Student: The target is a cupin type-2 domain-containing protein from Bacteroidota: MNFKDIHTNEKDLETKILFTPNDGKAIAIRLANQAILKEHITTVPAFLICISGETLYEDEQGKSILLKNGDFTSIEPNVKHWLKAISESHLLLLK

The starting binder is a nanobody, numbered sequentially: DVQLQASGGGSVQAGGSLRLSCVASQNITTFITMGWYRQVPGSQRERVALIFSDYINYAGSVEGRFTISRDNAKNSIYLQMNNLKPEDSAVYYCRAFNGNIYWGQGTQVTVSS

Backbone model:
């Protein structure tokens, strides 16, 4: 899902709540080209946004998403997941 | 239009081995990820082994016992399963991903104690 696809584009200002963090943290992530964030869990729901680059998100339950500029996904708590940068990527994690 | 044909399942005793094969209907180099998932009735499918170019990812429960491999010329991936345990009993599914997810039909693996 992408930020530019979530609005109806019927008004000059449109807002949508995408995620309500439990911990109130925003974490900047940089992955070098071909870098791997090895599998791990989060104990709280999280929300991952790709700012730039291209990164594969996959989890142990079969979810697979290519995250490009403006793409986002939720991260289920206690589900093992991993990232693989196809190109140098900058992401924002909300939790 | 993408078809994945999995085979090689069967029944073995604990400690035994099986080799699963999955043949794709198209050139497998066009996929970003290929691999194997498994499912026990009443549970979600779980990742067993995935291959992404030069990166291989195994579930912790199978690492050191299972080996995923790829043969581009045969449009195939394989799962060599050694030292099988009863908890490895499941339906094993071949999966491919290129932006869309494609599943093969399952092949049953049954490991008796």
């Amino acid at each position: 899902m992408n930020f530019k696809d979530i609005h109806t584009n019927e008004k000059d200002l449109e807002t949508k709540i995408l995620f309500t963090p439990n911990d109130g943290k925003a974490i900047a992530i940089r992955l070098a080209n071909q870098a791997i964030l090895k599998e791990h869990i989060t104990t709280v729901p999280a929300f991952l946004i790709c700012i730039s680059g291209e990164t594969l998100y996959e989890d142990e339950q079969g979810k697979s998403i290519l995250l490009k500029n403006g793409d986002f996904t939720s991260i289920e708590p206690n589900v093992k997941h991993w990232l693989k940068a196809i190109s140098e990527s900058h992401l924002l994690l909300l939790k | 239009d993408v078809q994945l044909q999995a085979s090689g399942g069967g029944s073995v005793q604990a400690g035994g081995s099986l080799r699963l094969s999955c043949v794709a209907s198209q050139n497998i180099t066009t996929f970003i990820t290929m691999g194997w998932y498994r499912q026990v009735p009443g549970s979600q499918r779980e990742r067993v082994a995935l291959i992404f170019s030069d990166y291989i990812n195994y579930a912790g429960s199978v690492e050191g016992r299972f080996t995923i491999s790829r043969d581009n010329a045969k449009n195939s991936i394989y799962l060599q399963m050694n030292n099988l345990k009863p908890e490895d009993s499941a339906v094993y599914y071949c999966r491919a991903f290129n932006g869309n997810i494609y599943w093969g039909q399952g092949t049953q693996v049954t490991v008796s104690s």

Tutor: The structures and binding changes we discuss all come from computation, and none is measured.

Student: What is the expected affinity change for Y to I at position 55, in the binder's CDR2?

Tutor: The tyrosine rests against the target's I36. A large decrease is expected, with no reliable pose. Apparently, being hydrophobic is not enough here.

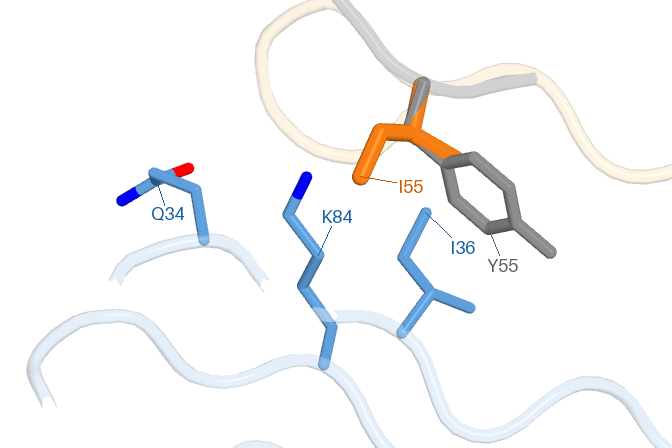
Y to I at position 55, overlaid on the reference pose near target Q34, I36 and K84, with the old side chain gray, the new one orange and the target blue. In every panel, a dashed line is a polar contact in that particular model; the text follows the consensus of the predictions, so the two can differ.

Student: Does Y to R at position 55, replacing that same tyrosine, bind more tightly than the reference?

Tutor: No, predicted binding is far weaker, again without a dependable pose. A positive charge may be unwelcome near the target's K84.

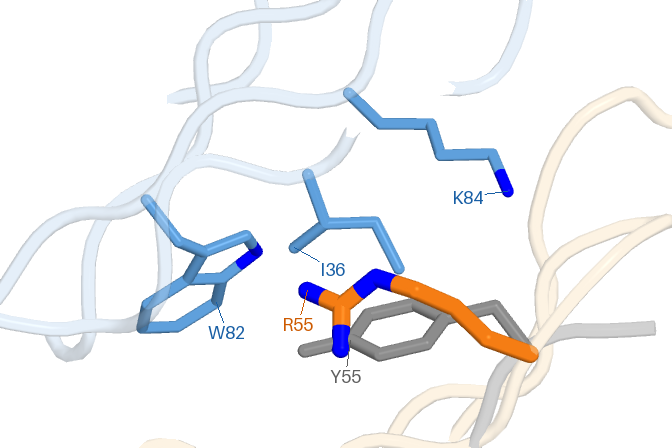
Y to R at position 55, overlaid on the reference pose near target I36, W82 and K84.

Student: Suppose someone swaps in T to S at position 33 and I to N at position 101. Is that an upgrade?

Tutor: T33, in CDR1, hydrogen-bonds to and presses against the target's E58, while I101, in CDR3, grazes its G62 and S64. The prediction is a wash. Serine keeps a hydroxyl and the E58 bond, and asparagine stays peripheral. New framework contacts may offset a lost hydrogen bond from binder R95 to target G62.

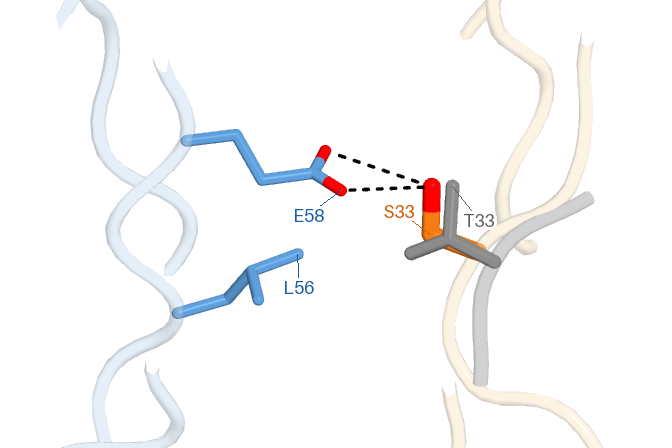
T to S at position 33, with target L56 and E58.

Student: Would a variant with F to L at position 52 beat the reference?

Tutor: This CDR2 phenylalanine leans on the target's K84. Most likely yes, by the prediction, so this becomes the reference. Leucine touches both W82 and K84, and binder Y55 gains contacts with target K38 and W82, plus a hydrogen bond to E39's backbone. The smaller side chain may let the loop settle closer.

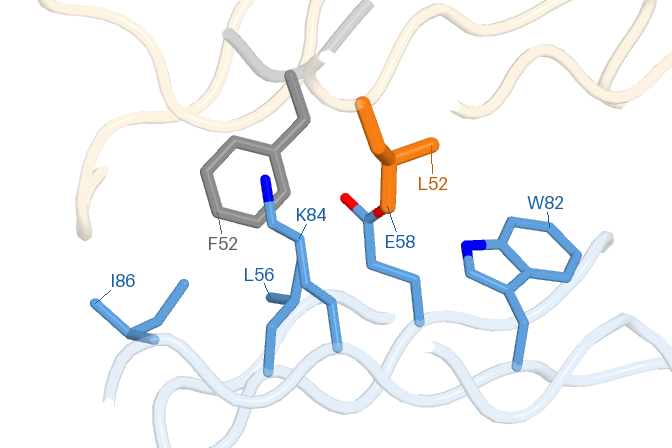
F to L at position 52, with target L56, E58, W82, K84 and I86.

Student: Should I expect T to L at position 33 with Y to S at position 55 to leave binding intact?

Tutor: T33 bonds to the target's E58, and Y55 now touches its I36, K38, E39 and W82. Expect a change, much for the worse, with no credible pose. Losing either the threonine's hydroxyl or the tyrosine's ring could be responsible.

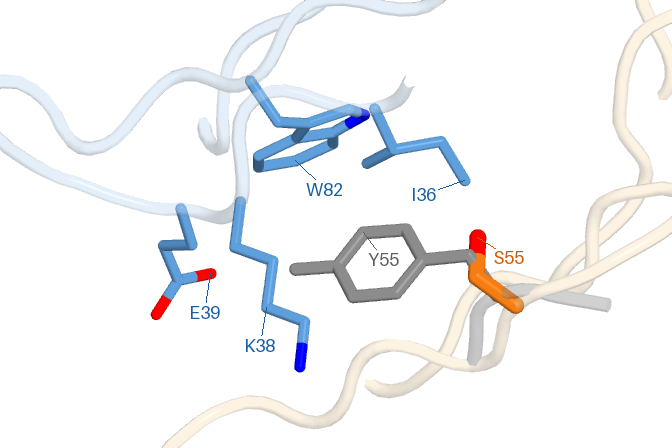
Y to S at position 55, overlaid on the reference pose near target I36, K38, E39 and W82.

Student: What is your verdict on I to L at position 32 with G to F at position 99?

Tutor: I32, in CDR1, sits against the target's L66, which G99, in CDR3, only brushes. The pair is a major predicted hindrance and leaves the pose uncertain. A ring replacing glycine could crowd or distort the loop, though neither mutation is tried alone.

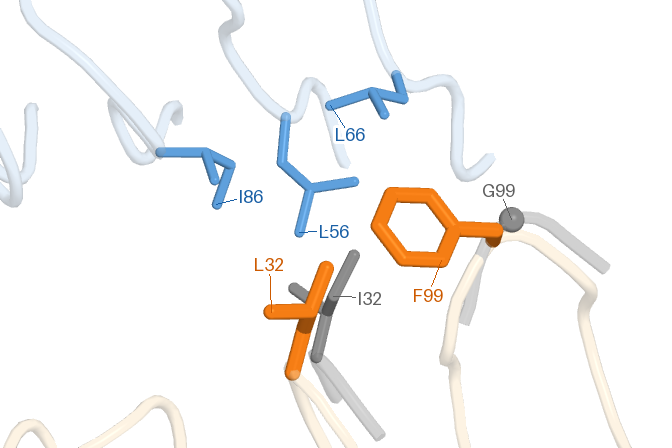
I to L at position 32 and G to F at position 99, with target L56, L66 and I86.

Student: What affinity change is expected for T to K at position 33 with R to Q at position 95?

Tutor: T33 bonds to the target's E58. R95, in CDR3, forms a salt bridge with E58 and hydrogen bonds to S64 and the G62 backbone. A decrease is expected. K33 makes its own bridge to E58, but Q95 holds no lasting contact, and packing elsewhere loosens. Relocating the charge seemingly cannot replace that three-way network.

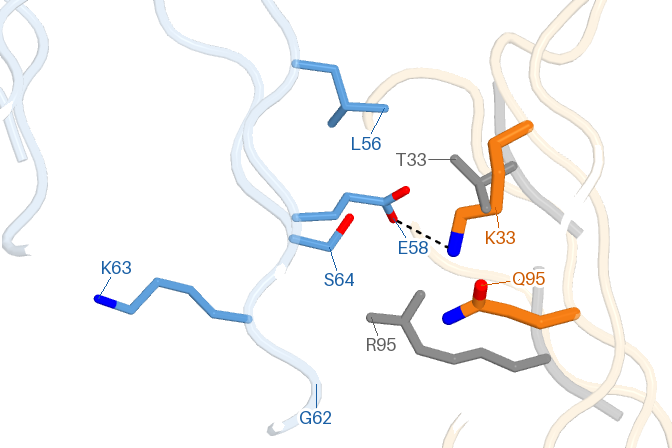
T to K at position 33 and R to Q at position 95, with target L56, E58, G62, K63 and S64.

Student: Does T to S at position 33 with L to G at position 52 bind more tightly?

Tutor: T33 contacts the target's E58, and L52 its W82 and K84. No, modelled binding is much weaker, with no trustworthy pose. Serine is tolerated in the earlier pair, so suspicion falls on glycine, which removes leucine's packing surface.

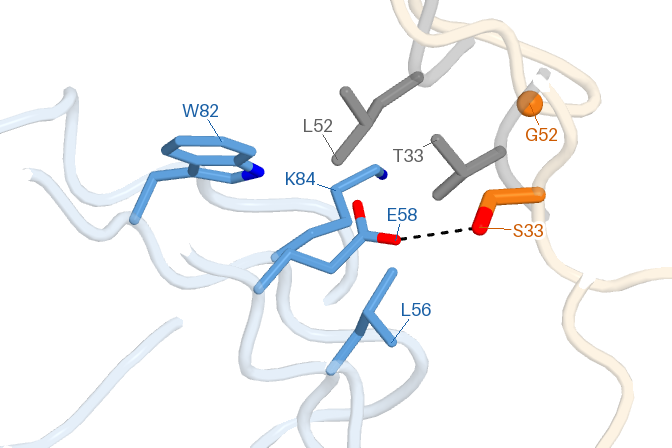
L to G at position 52 and T to S at position 33, with target L56, E58, W82 and K84.

Student: Would swapping in Y to F at position 55 be an upgrade?

Tutor: The tyrosine touches the target's I36, K38 and W82 and bonds to the E39 backbone. No, it is a large predicted downgrade. Phenylalanine retains only I36, and binder R47 loses a salt bridge to target E60. The hydroxyl probably holds the ring in place.

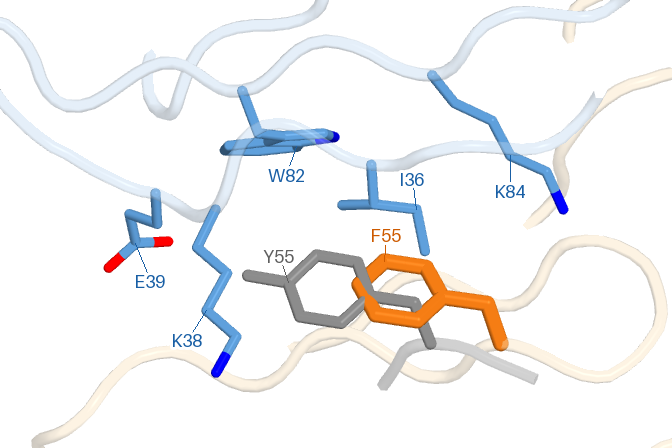
Y to F at position 55, with target I36, K38, E39, W82 and K84.

Student: Would T to S at position 29 with Y to D at position 55 beat the reference?

Tutor: T29, in CDR1, has no persistent target contact, while Y55 has the four just described. Most likely yes, the prediction says, and both mutations carry forward. S29 stays out of contact. D55 keeps I36 and forms a salt bridge with the target's K84, to which binder L52 adds a backbone hydrogen bond. Charge pairing is the likely explanation, although the aspartate is not tested alone.

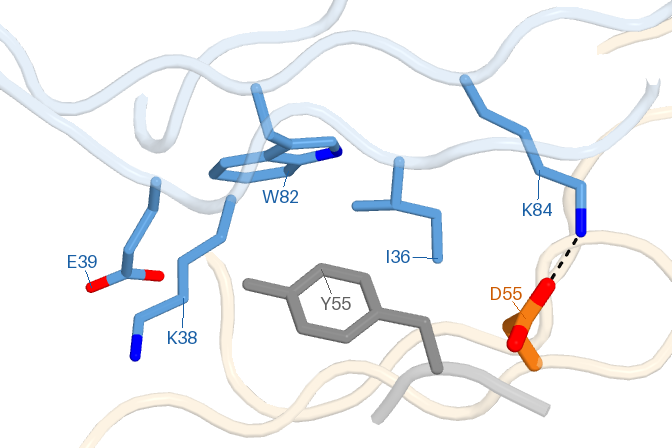
Y to D at position 55, with target I36, K38, E39, W82 and K84.

Student: Should I expect L to N at position 50 to change binding?

Tutor: This CDR2 leucine lies against the target's W82. Expect a change for the worse. Asparagine scarcely reaches W82 or E58, and the bonds from binder L52 and D55 to K84 disappear, despite a new one from S53. Hydrophobic contact with the tryptophan probably steadies the loop.

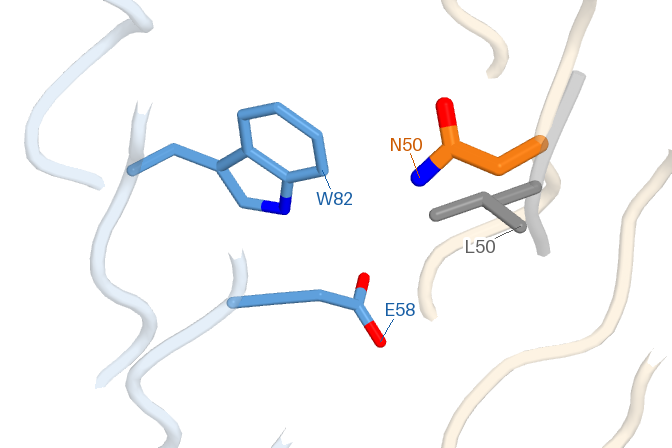
L to N at position 50, with target E58 and W82.

Student: Is L to N at position 52 with F to Y at position 97 a help, a hindrance or neither?

Tutor: L52 touches the target's L56 and K84, and F97, in CDR3, covers its L56, S64, I65 and L66. A severe hindrance is predicted, with no convincing pose. Both mutations add polar groups against largely nonpolar surfaces, so either could be the cause.

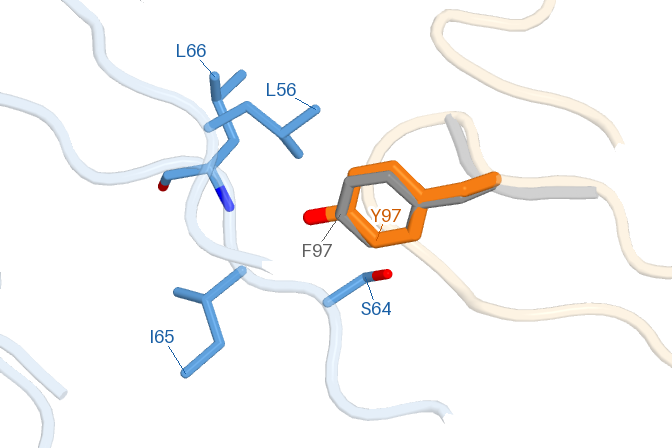
F to Y at position 97, overlaid on the reference pose near target L56, S64, I65 and L66.

Student: What is the expected change for S to Q at position 53 with D to Y at position 55?

Tutor: S53, in CDR2, skims the target's K84, while D55 pairs with that lysine and touches I36. A decrease is expected. Q53 rests on K84, but the restored tyrosine touches only I36. The salt bridge and L52's backbone bond both go, which supports the case for aspartate.

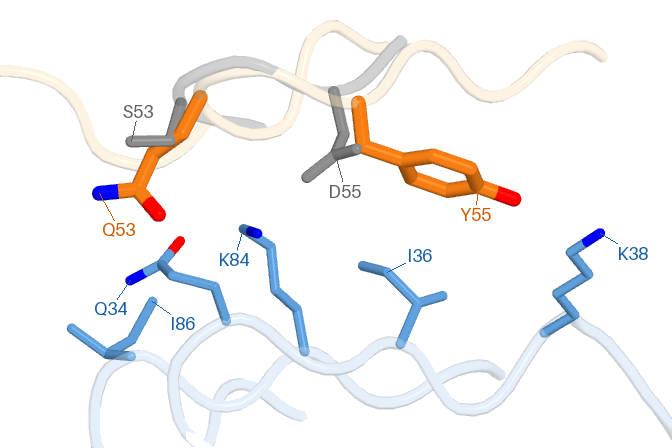
D to Y at position 55 and S to Q at position 53, with target Q34, I36, K38, K84 and I86.

Student: Does D to N at position 54 bind more tightly?

Tutor: This CDR2 aspartate hardly touches the target's K84. No, predicted binding is essentially unchanged. Asparagine is equally marginal, suggesting that a negative charge counts only where it can pair with the lysine.

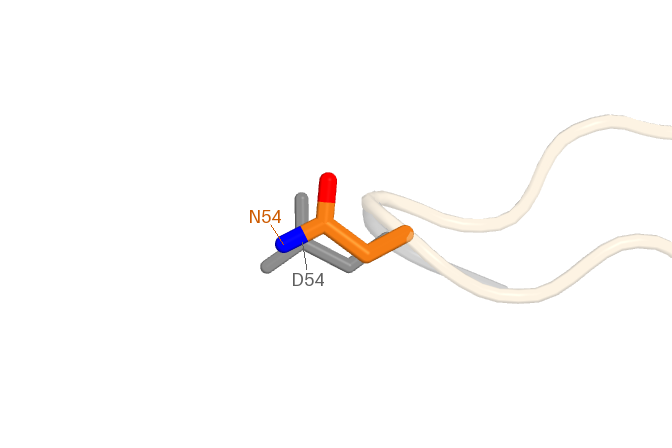
D to N at position 54, with no target residue near enough to draw.

Student: Suppose someone swaps in I to Y at position 32 and R to K at position 95. An upgrade?

Tutor: I32 now touches the target's L56, and R95 holds its E58, G62 and S64. Yes, a predicted upgrade, and the new reference. K95 preserves all three interactions, Y32 reaches target L66 and I86, and framework Y37 gains contacts along target D59 to Q61. Broader packing may explain the gain, but the credit cannot be divided.

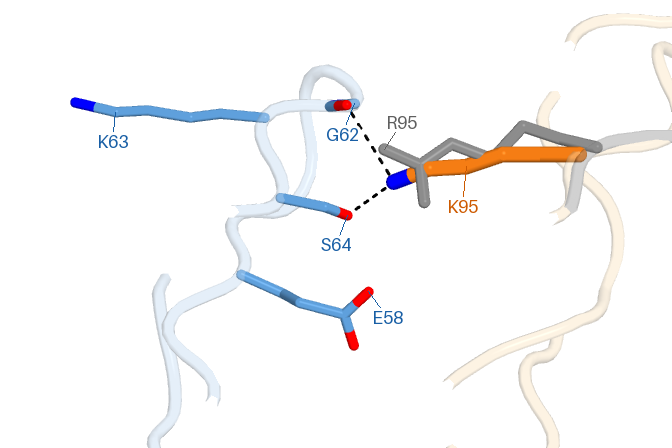
R to K at position 95, with target E58, G62, K63 and S64.

Student: Would T to M at position 33 with F to P at position 97 beat the reference?

Tutor: T33 bonds to the target's E58, and F97 spans L56 and S64 to L66. Probably not; it is predicted to fall far short, with no settled pose. Methionine lacks the hydroxyl, while proline removes the aromatic ring and constrains the backbone. Either might matter.

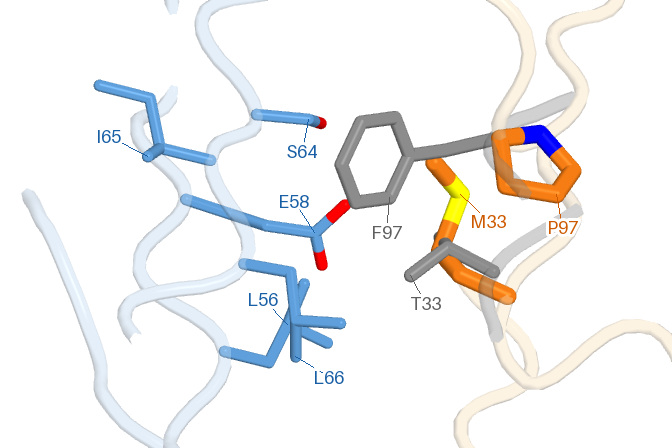
F to P at position 97 and T to M at position 33, overlaid on the reference pose near target L56, E58, S64, I65 and L66.

Student: Should I expect L to N at position 52 with I to V at position 101 to leave binding intact?

Tutor: L52 touches the target's L56 and K84, and I101 now meets its S64. Expect much weaker binding and no reliable pose. The valine is a conservative mutation, and N52 appears in both this and an earlier large drop, so asparagine is the likelier cause.

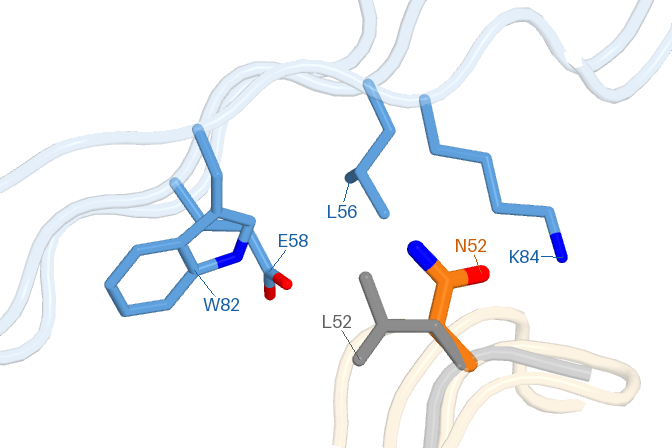
L to N at position 52, overlaid on the reference pose near target L56, E58, W82 and K84.

Student: What is your verdict on S to G at position 53 with N to M at position 57?

Tutor: S53 grazes the target's K84, and N57, in CDR2, lies on its W82. Neither help nor hindrance is predicted, so the reference stands. Glycine stays marginal and methionine keeps the W82 contact, suggesting some latitude at both positions.

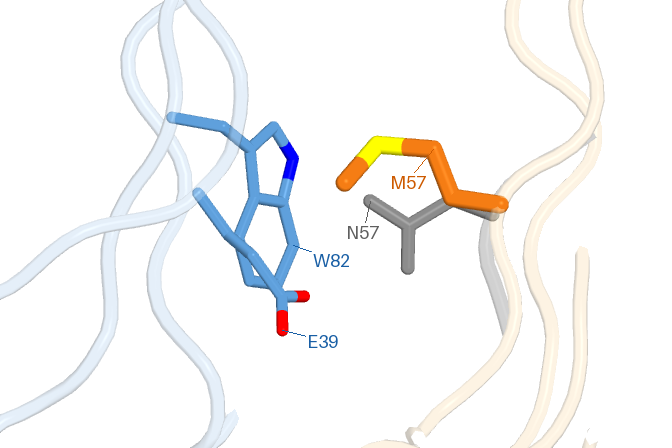
N to M at position 57, with target E39 and W82.

Student: What change is expected for N to W at position 57 with F to Y at position 97?

Tutor: N57 touches the target's W82, and F97 its L56 and S64 to L66. A large decrease is expected, with no dependable pose. Tryptophan may be too bulky, or tyrosine's hydroxyl may fit poorly. Both variants containing Y97 drop sharply, but neither isolates it.

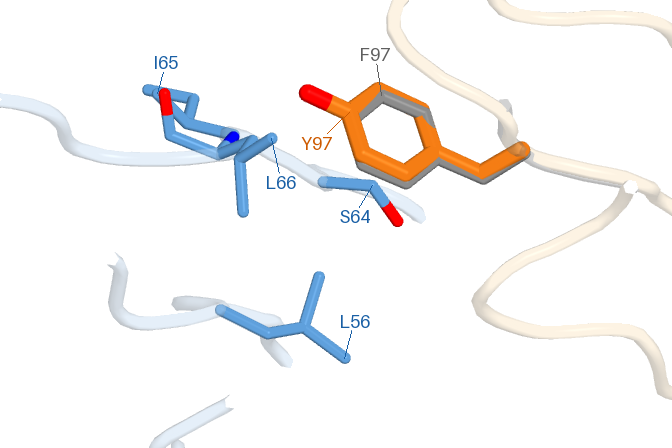
F to Y at position 97, overlaid on the reference pose near target L56, S64, I65 and L66.

Student: Which design is best overall?

Tutor: The one carrying S29, Y32, L52, D55 and K95. It has a confidently modelled interface and is predicted to bind far better than the start: DVQLQASGGGSVQAGGSLRLSCVASQNISTFYTMGWYRQVPGSQRERVALILSDDINYAGSVEGRFTISRDNAKNSIYLQMNNLKPEDSAVYYCKAFNGNIYWGQGTQVTVSS

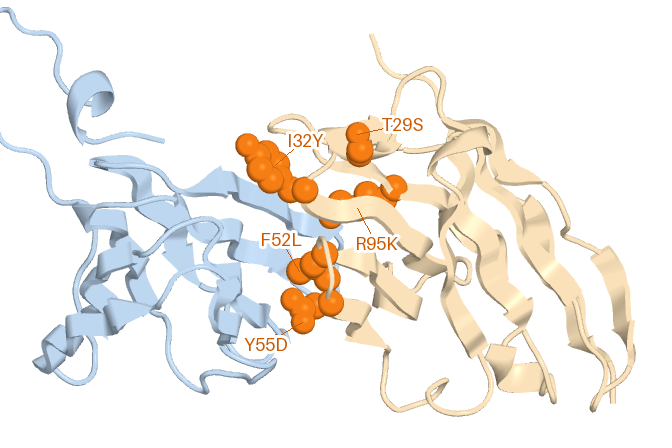
The final complex, with the target pale blue, the binder pale orange and the side chains that differ from the start as orange spheres.

Student: So what does this target want from a binder?

Tutor: The predictions favor two charge pairs surrounded by fitted packing. A positive side chain at binder position 95 engages target E58, G62 and S64, supported by a small hydroxyl-bearing residue at 33. Aspartate at 55 pairs with target K84.

Around those, they favor leucine at 50 against target W82, leucine at 52 against L56 and K84, phenylalanine at 97 across L56 and S64 to L66, and tyrosine at 32 against L66 and I86. The binder's framework Y37 and R47 hold the target's E60 loop, with R47 also bridging to E39, though neither is varied. Binder positions 53, 54 and 101 look more forgiving.

The predictions disfavor isoleucine, phenylalanine or arginine at 55, and asparagine at 50. On the evidence of paired mutations, they also warn against glycine or asparagine at 52, losing the charge at 95, replacing F97, and adding bulk at 33 or 99.